# Mutations in a nanobody designed against an Agromyces nuclear transport factor 2 family protein

The target was a nuclear transport factor 2 family protein from Agromyces.

Target sequence: MSTAAVAERNAAIVERFYESERRRDLETWASLWHPAGRQTFPFSKESEVRGINDLRRVTARKFEVRPPYEIHTRVEAFADPHRVLARLRLVMTVPAGAEVNIWCVFHFDDDGRVLEVEEMLDTASAPPVPQ

Starting nanobody, numbered sequentially along the chain: QVQLQESGGGLVQPGGSLRLSCAASGRNFIFYLMSWFRQAPGKEREFVAVAGGGGGRTFYADSVQGRFTVSRDDAKNTVYLQMNSLKPEDTAVYYCAIKSAFSSYPGYDYWGQGTQVTVSA

This is the structural model for those sequences.
Amino acid sequence: MSTAAVAERNAAIVERFYESERRRDLETWASLWHPAGRQTFPFSKESEVRGINDLRRVTARKFEVRPPYEIHTRVEAFADPHRVLARLRLVMTVPAGAEVNIWCVFHFDDDGRVLEVEEMLDTASAPPVPQ
Amino acid sequence: QVQLQESGGGLVQPGGSLRLSCAASGRNFIFYLMSWFRQAPGKEREFVAVAGGGGGRTFYADSVQGRFTVSRDDAKNTVYLQMNSLKPEDTAVYYCAIKSAFSSYPGYDYWGQGTQVTVSA
């Protein structure tokens, strides 16, 4: 496949990834991963979530308990077509209008399976806590 | 800067009730899941209940389902655990903990110091 064709495929997979999150569709979400894939948190001292079994377990709980929010995506290419940037804006519906920004860098294998998602959460977008 | 303070623990007879509170400060907690855990002597800490922020759902461990109710007052940054029909096996130190409701990270970011609940005749 050409560099452009690979980039278009991978961008489309990122859109499907977040559509599955909007619908809390664990099976579609999980199907996009390489079985040895991992979620990482570069701005945290914390460890990763590695492998499809743990990814499914963690994400099932997230889908169950998370508040209802809209996920607005902006997908951007790198020069390397196996990498894709997803810029997310999450908008709460209760209370209406509260927002956070998350940036995620996706890494794909040659077959278009997700090998890694680096999650960078912007805690500075949260409204101030009453003291 | 983030601080969690539990209160409301104590000694109660079997069948009795207690209400735990956890007040949080230092951050806007509407973006956080607020959870209760407990640890009995010689045992691992176990999940009890979670309250999602912003209209999120609640979830309970099987051992407390139907007896315990978690709720939150977001204006006060406080989570509550109403414990009814208490049994001796509910005896433990109860901790509140919070994590981002948006992050995929499974761990809890901040923990309180704990409050003792003792259920004995």

All structures and binding outcomes described here were predicted computationally, and none was measured in an experiment.

## Design 1: G56I/P106L

Binding was modelled for G56I/P106L, which weakened it relative to the starting nanobody, the initial template. Binder Gly56 in CDR2 had grazed target residues Val65 to Pro68, while Pro106 in CDR3 had rested against target Val49 and Val58. The variant could not be placed reliably. Replacing glycine or proline can alter loop shape, so either mutation may have been responsible. Neither was kept.

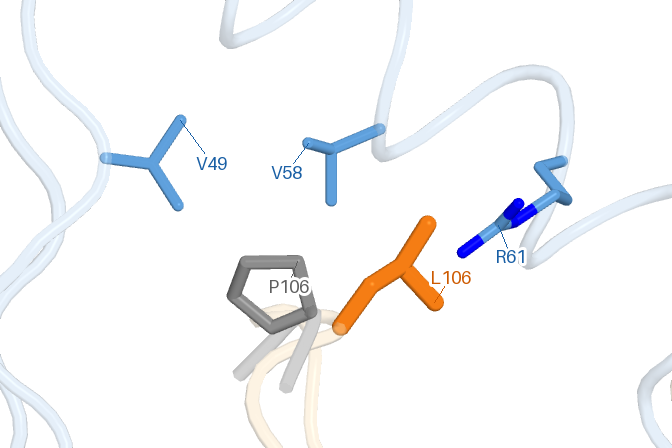
P106L, with the old side chain in gray, the new one in orange, and target Val49, Val58 and Arg61 in blue. In every panel, a dashed line is a polar contact in that particular model; the text goes by what most predictions agree on, which may be fewer bonds.

## Design 2: R27K/S104E

The R27K/S104E variant was predicted to bind worse than the template and was discarded. Binder Arg27 in CDR1 had only brushed target Thr123, whereas Ser104 in CDR3 had lain against target Gln39 and Phe41 and hydrogen-bonded to Lys62 and Glu119. No dependable complex emerged. Repulsion between the new glutamate and target Glu119 was a plausible cause, although the mutations were not separated.

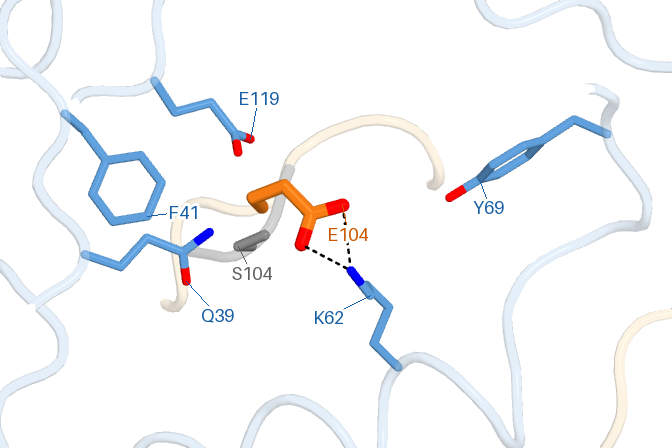
S104E beside target Gln39, Phe41, Lys62, Tyr69 and Glu119.

## Design 3: F102R

The expected effect of F102R was much weaker binding, so the template stood. Binder Phe102 had nestled among target Tyr69, Leu90, Met92 and Val100, and with arginine the binding orientation became uncertain. This largely hydrophobic patch probably could not compensate for stripping water from a charged side chain.

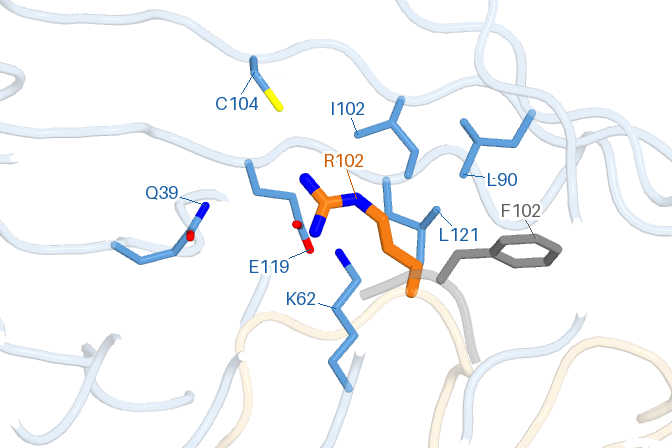
F102R, laid onto the template's pose, near target Gln39, Lys62, Leu90, Glu119 and Leu121.

## Design 4: F31Y/S104T

When F31Y/S104T was introduced, predicted binding weakened, and the pair was dropped. Binder Tyr31 in CDR1 kept contact with target Met92, Ala98 and Pro127, exchanging Ala126 for Pro95. Thr104 hydrogen-bonded to target Gln39 and Glu119 but lacked serine's bond to Lys62, backbone bond to Glu119 and contact with Phe41. Elsewhere, binder Arg57 gained a salt bridge to target Glu64, and binder Asn28 lost its hydrogen bond to the target Pro127 backbone. Threonine's branching may have fitted poorly, though the tyrosine could also have contributed.

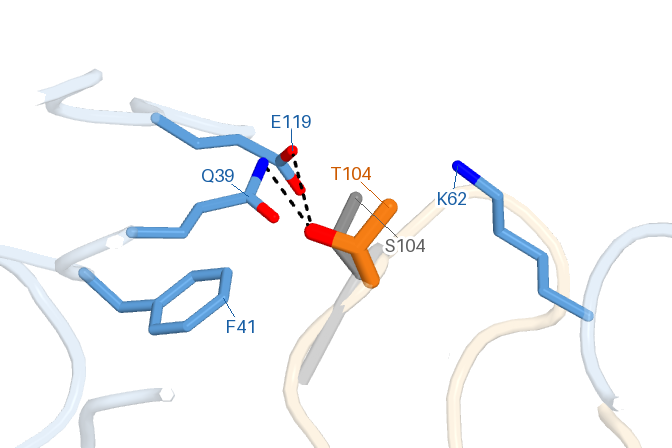
S104T among target Gln39, Phe41, Lys62 and Glu119.

## Design 5: G54R/Y105F

After G54R/Y105F, computed binding moved neither up nor down appreciably, and the template was retained. Binder Arg54 leaned on target Val94 and Pro95, where glycine had made only glancing contact nearby. Phe105 kept tyrosine's contact with target Phe41 and added Ser44 and Ser47, but binder Asn28 again lost its bond to target Pro127. The tyrosine hydroxyl appeared dispensable, unless the two mutations offset each other.

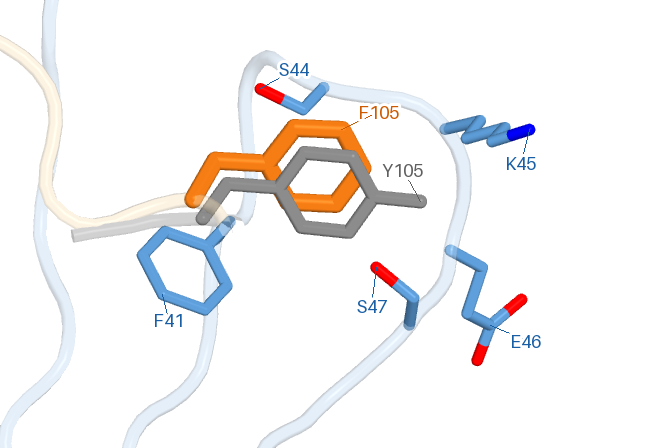
Y105F with target Phe41 and Ser44 to Ser47.

## Design 6: S104N

Binding was evaluated for S104N, which neither helped nor hurt in the prediction and was not adopted. Binder Asn104 gave up serine's hydrogen bonds to target Lys62 and Glu119 for others to Gln39 and Thr59, while touching Phe41 and Val58. This polar site apparently accepted another compact, neutral side chain that could find its own partners.

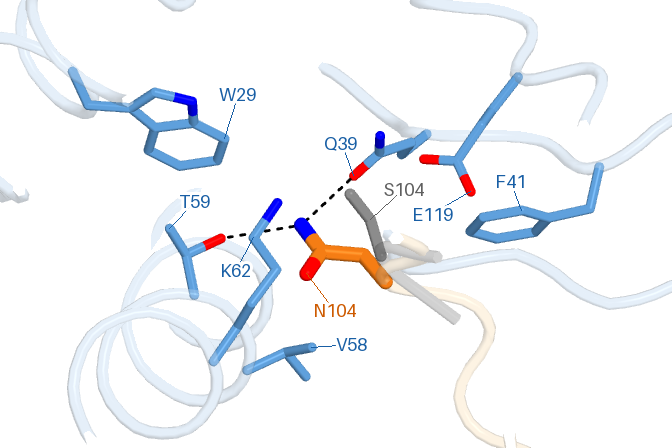
S104N among target Gln39, Phe41, Val58, Thr59, Lys62 and Glu119.

## Design 7: F31W/S100K

The F31W/S100K variant looked, as modelled, like neither a better nor a worse binder, leaving the template unchanged. The larger binder Trp31 reached target Glu99 and Val100 but left Ala126, and Lys100 settled against target Leu121, which serine had scarcely reached. These gains may have been cancelled elsewhere: binder Asn28 lost its bond to target Pro127 and its contact with Val129, while binder Phe102 traded target Met92 for Leu121.

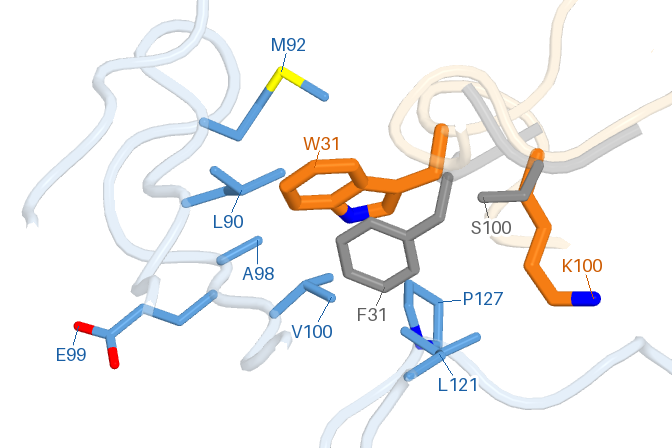
F31W/S100K with target Met92, Ala98, Glu99, Val100, Leu121 and Pro127.

## Design 8: G56W/S104K

The predicted effect of G56W/S104K was far weaker binding, and both mutations were discarded. No reliable arrangement of the complex was obtained. A long, positive lysine at binder position 104 may have disrupted serine's hydrogen bonds and repelled target Lys62, despite the nearby Glu119. Equally, tryptophan may have crowded the target's Val65 to Pro68 segment, which binder Gly56 had skimmed.

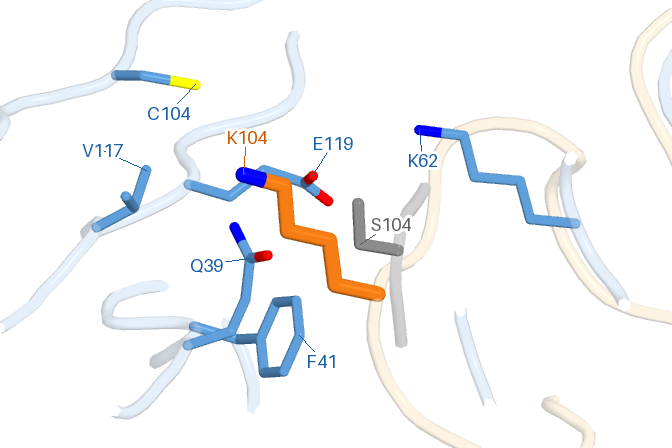
S104K, laid onto the template's pose, near target Gln39, Phe41, Lys62 and Glu119.

## Design 9: A101Q/G107K

When A101Q/G107K was introduced into CDR3, predicted binding improved, and this design became the template. Binder Gln101 lay against target Pro67 as alanine had, and Lys107 just reached target Ser47, whereas glycine had lacked a steady partner. Further away, binder Val2, Phe29 and Ile30 gained contacts with target Val129, Pro130 and Val94, respectively, while binder Asn28 and Pro106 lost some. The local contacts did not explain the gain, and neither mutation could be credited alone.

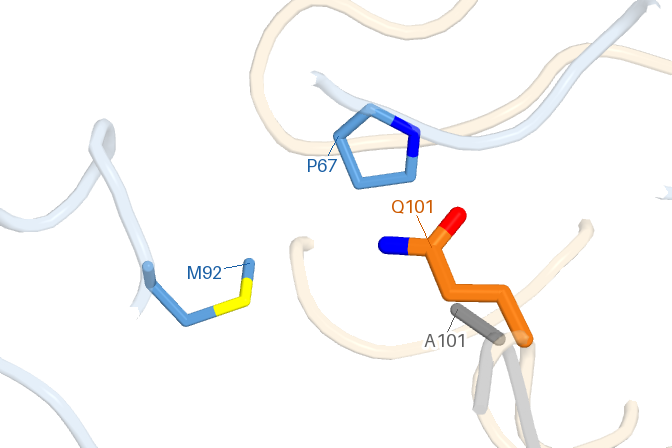
A101Q beside target Pro67 and Met92.

## Design 10: F59L

After F59L, modelled binding stayed about level with the new template, which was kept. Binder Leu59 in CDR2 preserved phenylalanine's contacts with target Arg61 and Glu64 and added Val65. An aliphatic side chain therefore seemed to cover this target helix about as well as an aromatic ring.

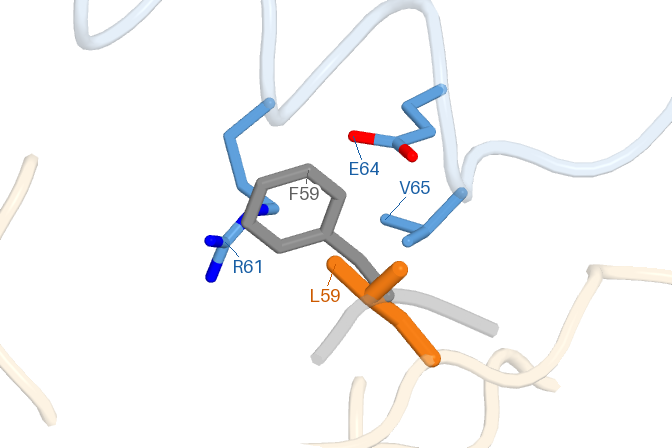
F59L against target Arg61, Glu64 and Val65.

## Design 11: R27N/G54V

Binding was computed for R27N/G54V, which reduced it, and the pair was not carried forward. Binder Asn27 formed a backbone-to-backbone hydrogen bond with target Gln131, and Val54 pressed against target Val94, both at positions that had been only lightly engaged. Among other shifts, however, binder Phe102 lost target Tyr69 and binder Ile30 lost target Val94. The new contacts may have come at the expense of more valuable ones.

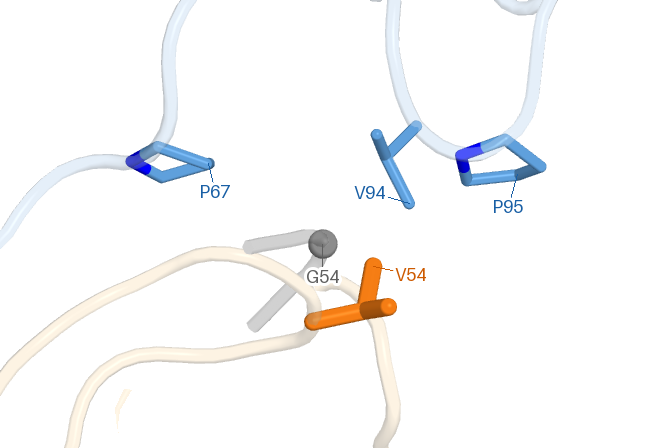
G54V near target Pro67, Val94 and Pro95.

## Design 12: S100F

The S100F variant was predicted to be a better binder than the template and replaced it. Binder Ser100 had hardly met target Leu121, whereas phenylalanine packed against both Leu121 and the target's Val100. The ring probably extended the hydrophobic cluster around binder Phe102, outweighing the contacts lost by binder Val2, Phe29 and Ile30.

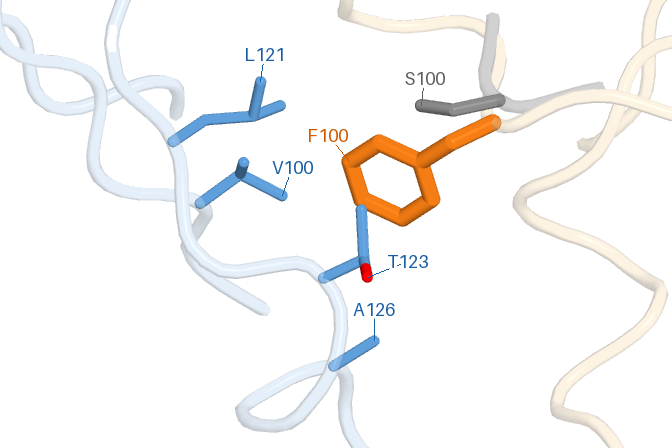
S100F with target Val100, Leu121, Thr123 and Ala126.

## Design 13: P106L

The expected effect of P106L alone was weaker binding, so proline stayed. In this template binder Pro106 touched target Phe41 and Val49, while leucine touched Val49 and Val58. The adjacent binder Tyr105 shifted from target Ser44 and Ser47 to Glu46. Since leucine still offered hydrophobic contact, proline's value may have lain in shaping the loop, an inference also consistent with design 1.

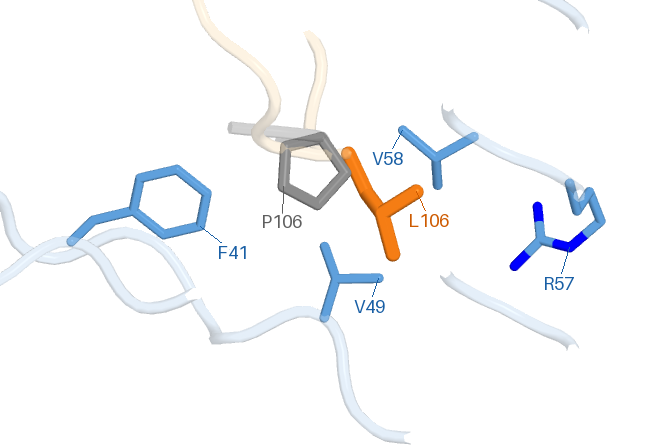
P106L beside target Phe41, Val49, Arg57 and Val58.

## Design 14: F100H

When F100H was introduced, predicted binding stayed about the same, and phenylalanine was retained. Binder His100 maintained the contacts with target Val100 and Leu121. Binder Gln101 and Phe102 gained backbone hydrogen bonds to target Arg66, while some packing elsewhere lapsed. A flat ring seemed sufficient at this position, even a more polar one.

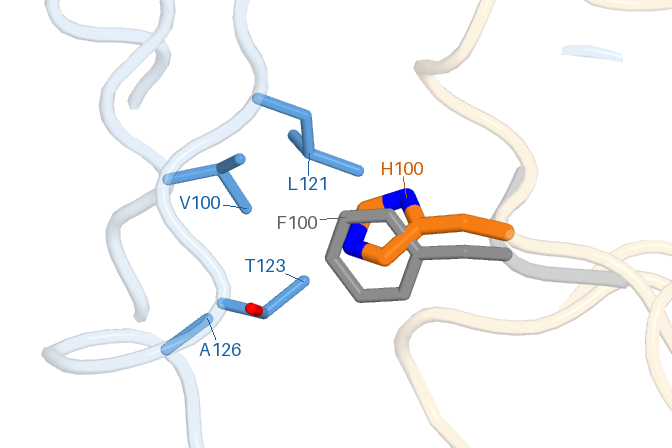
F100H with target Val100, Leu121, Thr123 and Ala126.

## Design 15: Y105S

After Y105S, computed binding moved sharply upward, and the mutation was kept. Binder Tyr105 had lain across target Phe41, Ser44 and Ser47; serine still touched Phe41 and now hydrogen-bonded to Ser47. The backbones of binder Gln101 and Ser103 gained bonds to target Arg66, and binder Val50 met target Val65, although Ser103 lost its bond to target Glu119 and binder Pro106 left target Phe41. As phenylalanine here had brought no evident gain in design 5, a small polar residue may have let CDR3 seat better than either ring did.

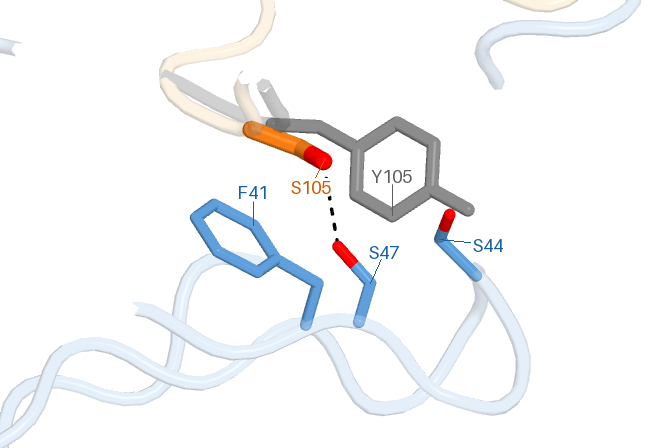
Y105S beside target Phe41, Ser44 and Ser47.

## The S100F/A101Q/Y105S/G107K design

The best design overall carried S100F/A101Q/Y105S/G107K. It was predicted to bind far better than the starting nanobody, with a confidently modelled interface.

Final sequence: QVQLQESGGGLVQPGGSLRLSCAASGRNFIFYLMSWFRQAPGKEREFVAVAGGGGGRTFYADSVQGRFTVSRDDAKNTVYLQMNSLKPEDTAVYYCAIKFQFSSSPKYDYWGQGTQVTVSA

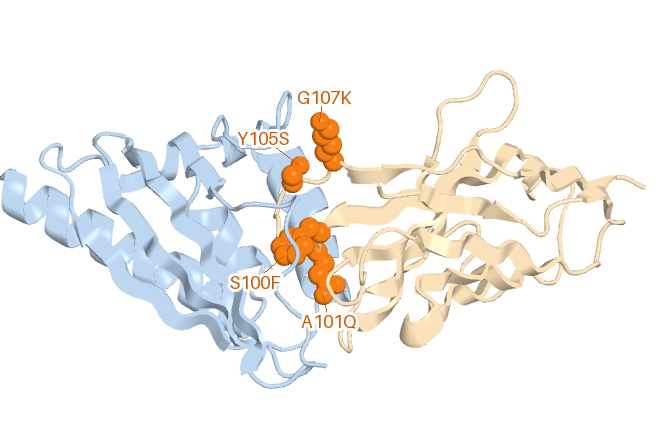
The final complex, with the target in pale blue, the binder in pale orange and the side chains that differ from the start as orange spheres.

The predictions favored an interface carried by CDR3. Its hydrophobic part called for Phe102 against target Tyr69, Leu90, Met92 and Val100, and for a ring, phenylalanine or histidine, at binder position 100 against target Val100 and Leu121. Its polar part suited serine at binder position 104, bonded to target Lys62 and Glu119, with asparagine a comparable alternative, and serine at 105, bonded to target Ser47. Binder Pro106 was preferred beside target Val49 and Val58, while Gln101 and Lys107 were supported only as a pair. Around this loop, binder Phe31 covered target Met92, Pro95, Ala98 and Pro127, binder Arg57 paired with target Glu64, and binder position 59 accepted phenylalanine or leucine.

The predictions argued against arginine at binder position 102, leucine at 106 and retaining tyrosine at 105. Charged or beta-branched residues at 104 and bulky replacements for Gly56 also appeared unfavorable, as did R27N/G54V, but less certainly, because each of these mutations was tried only alongside another.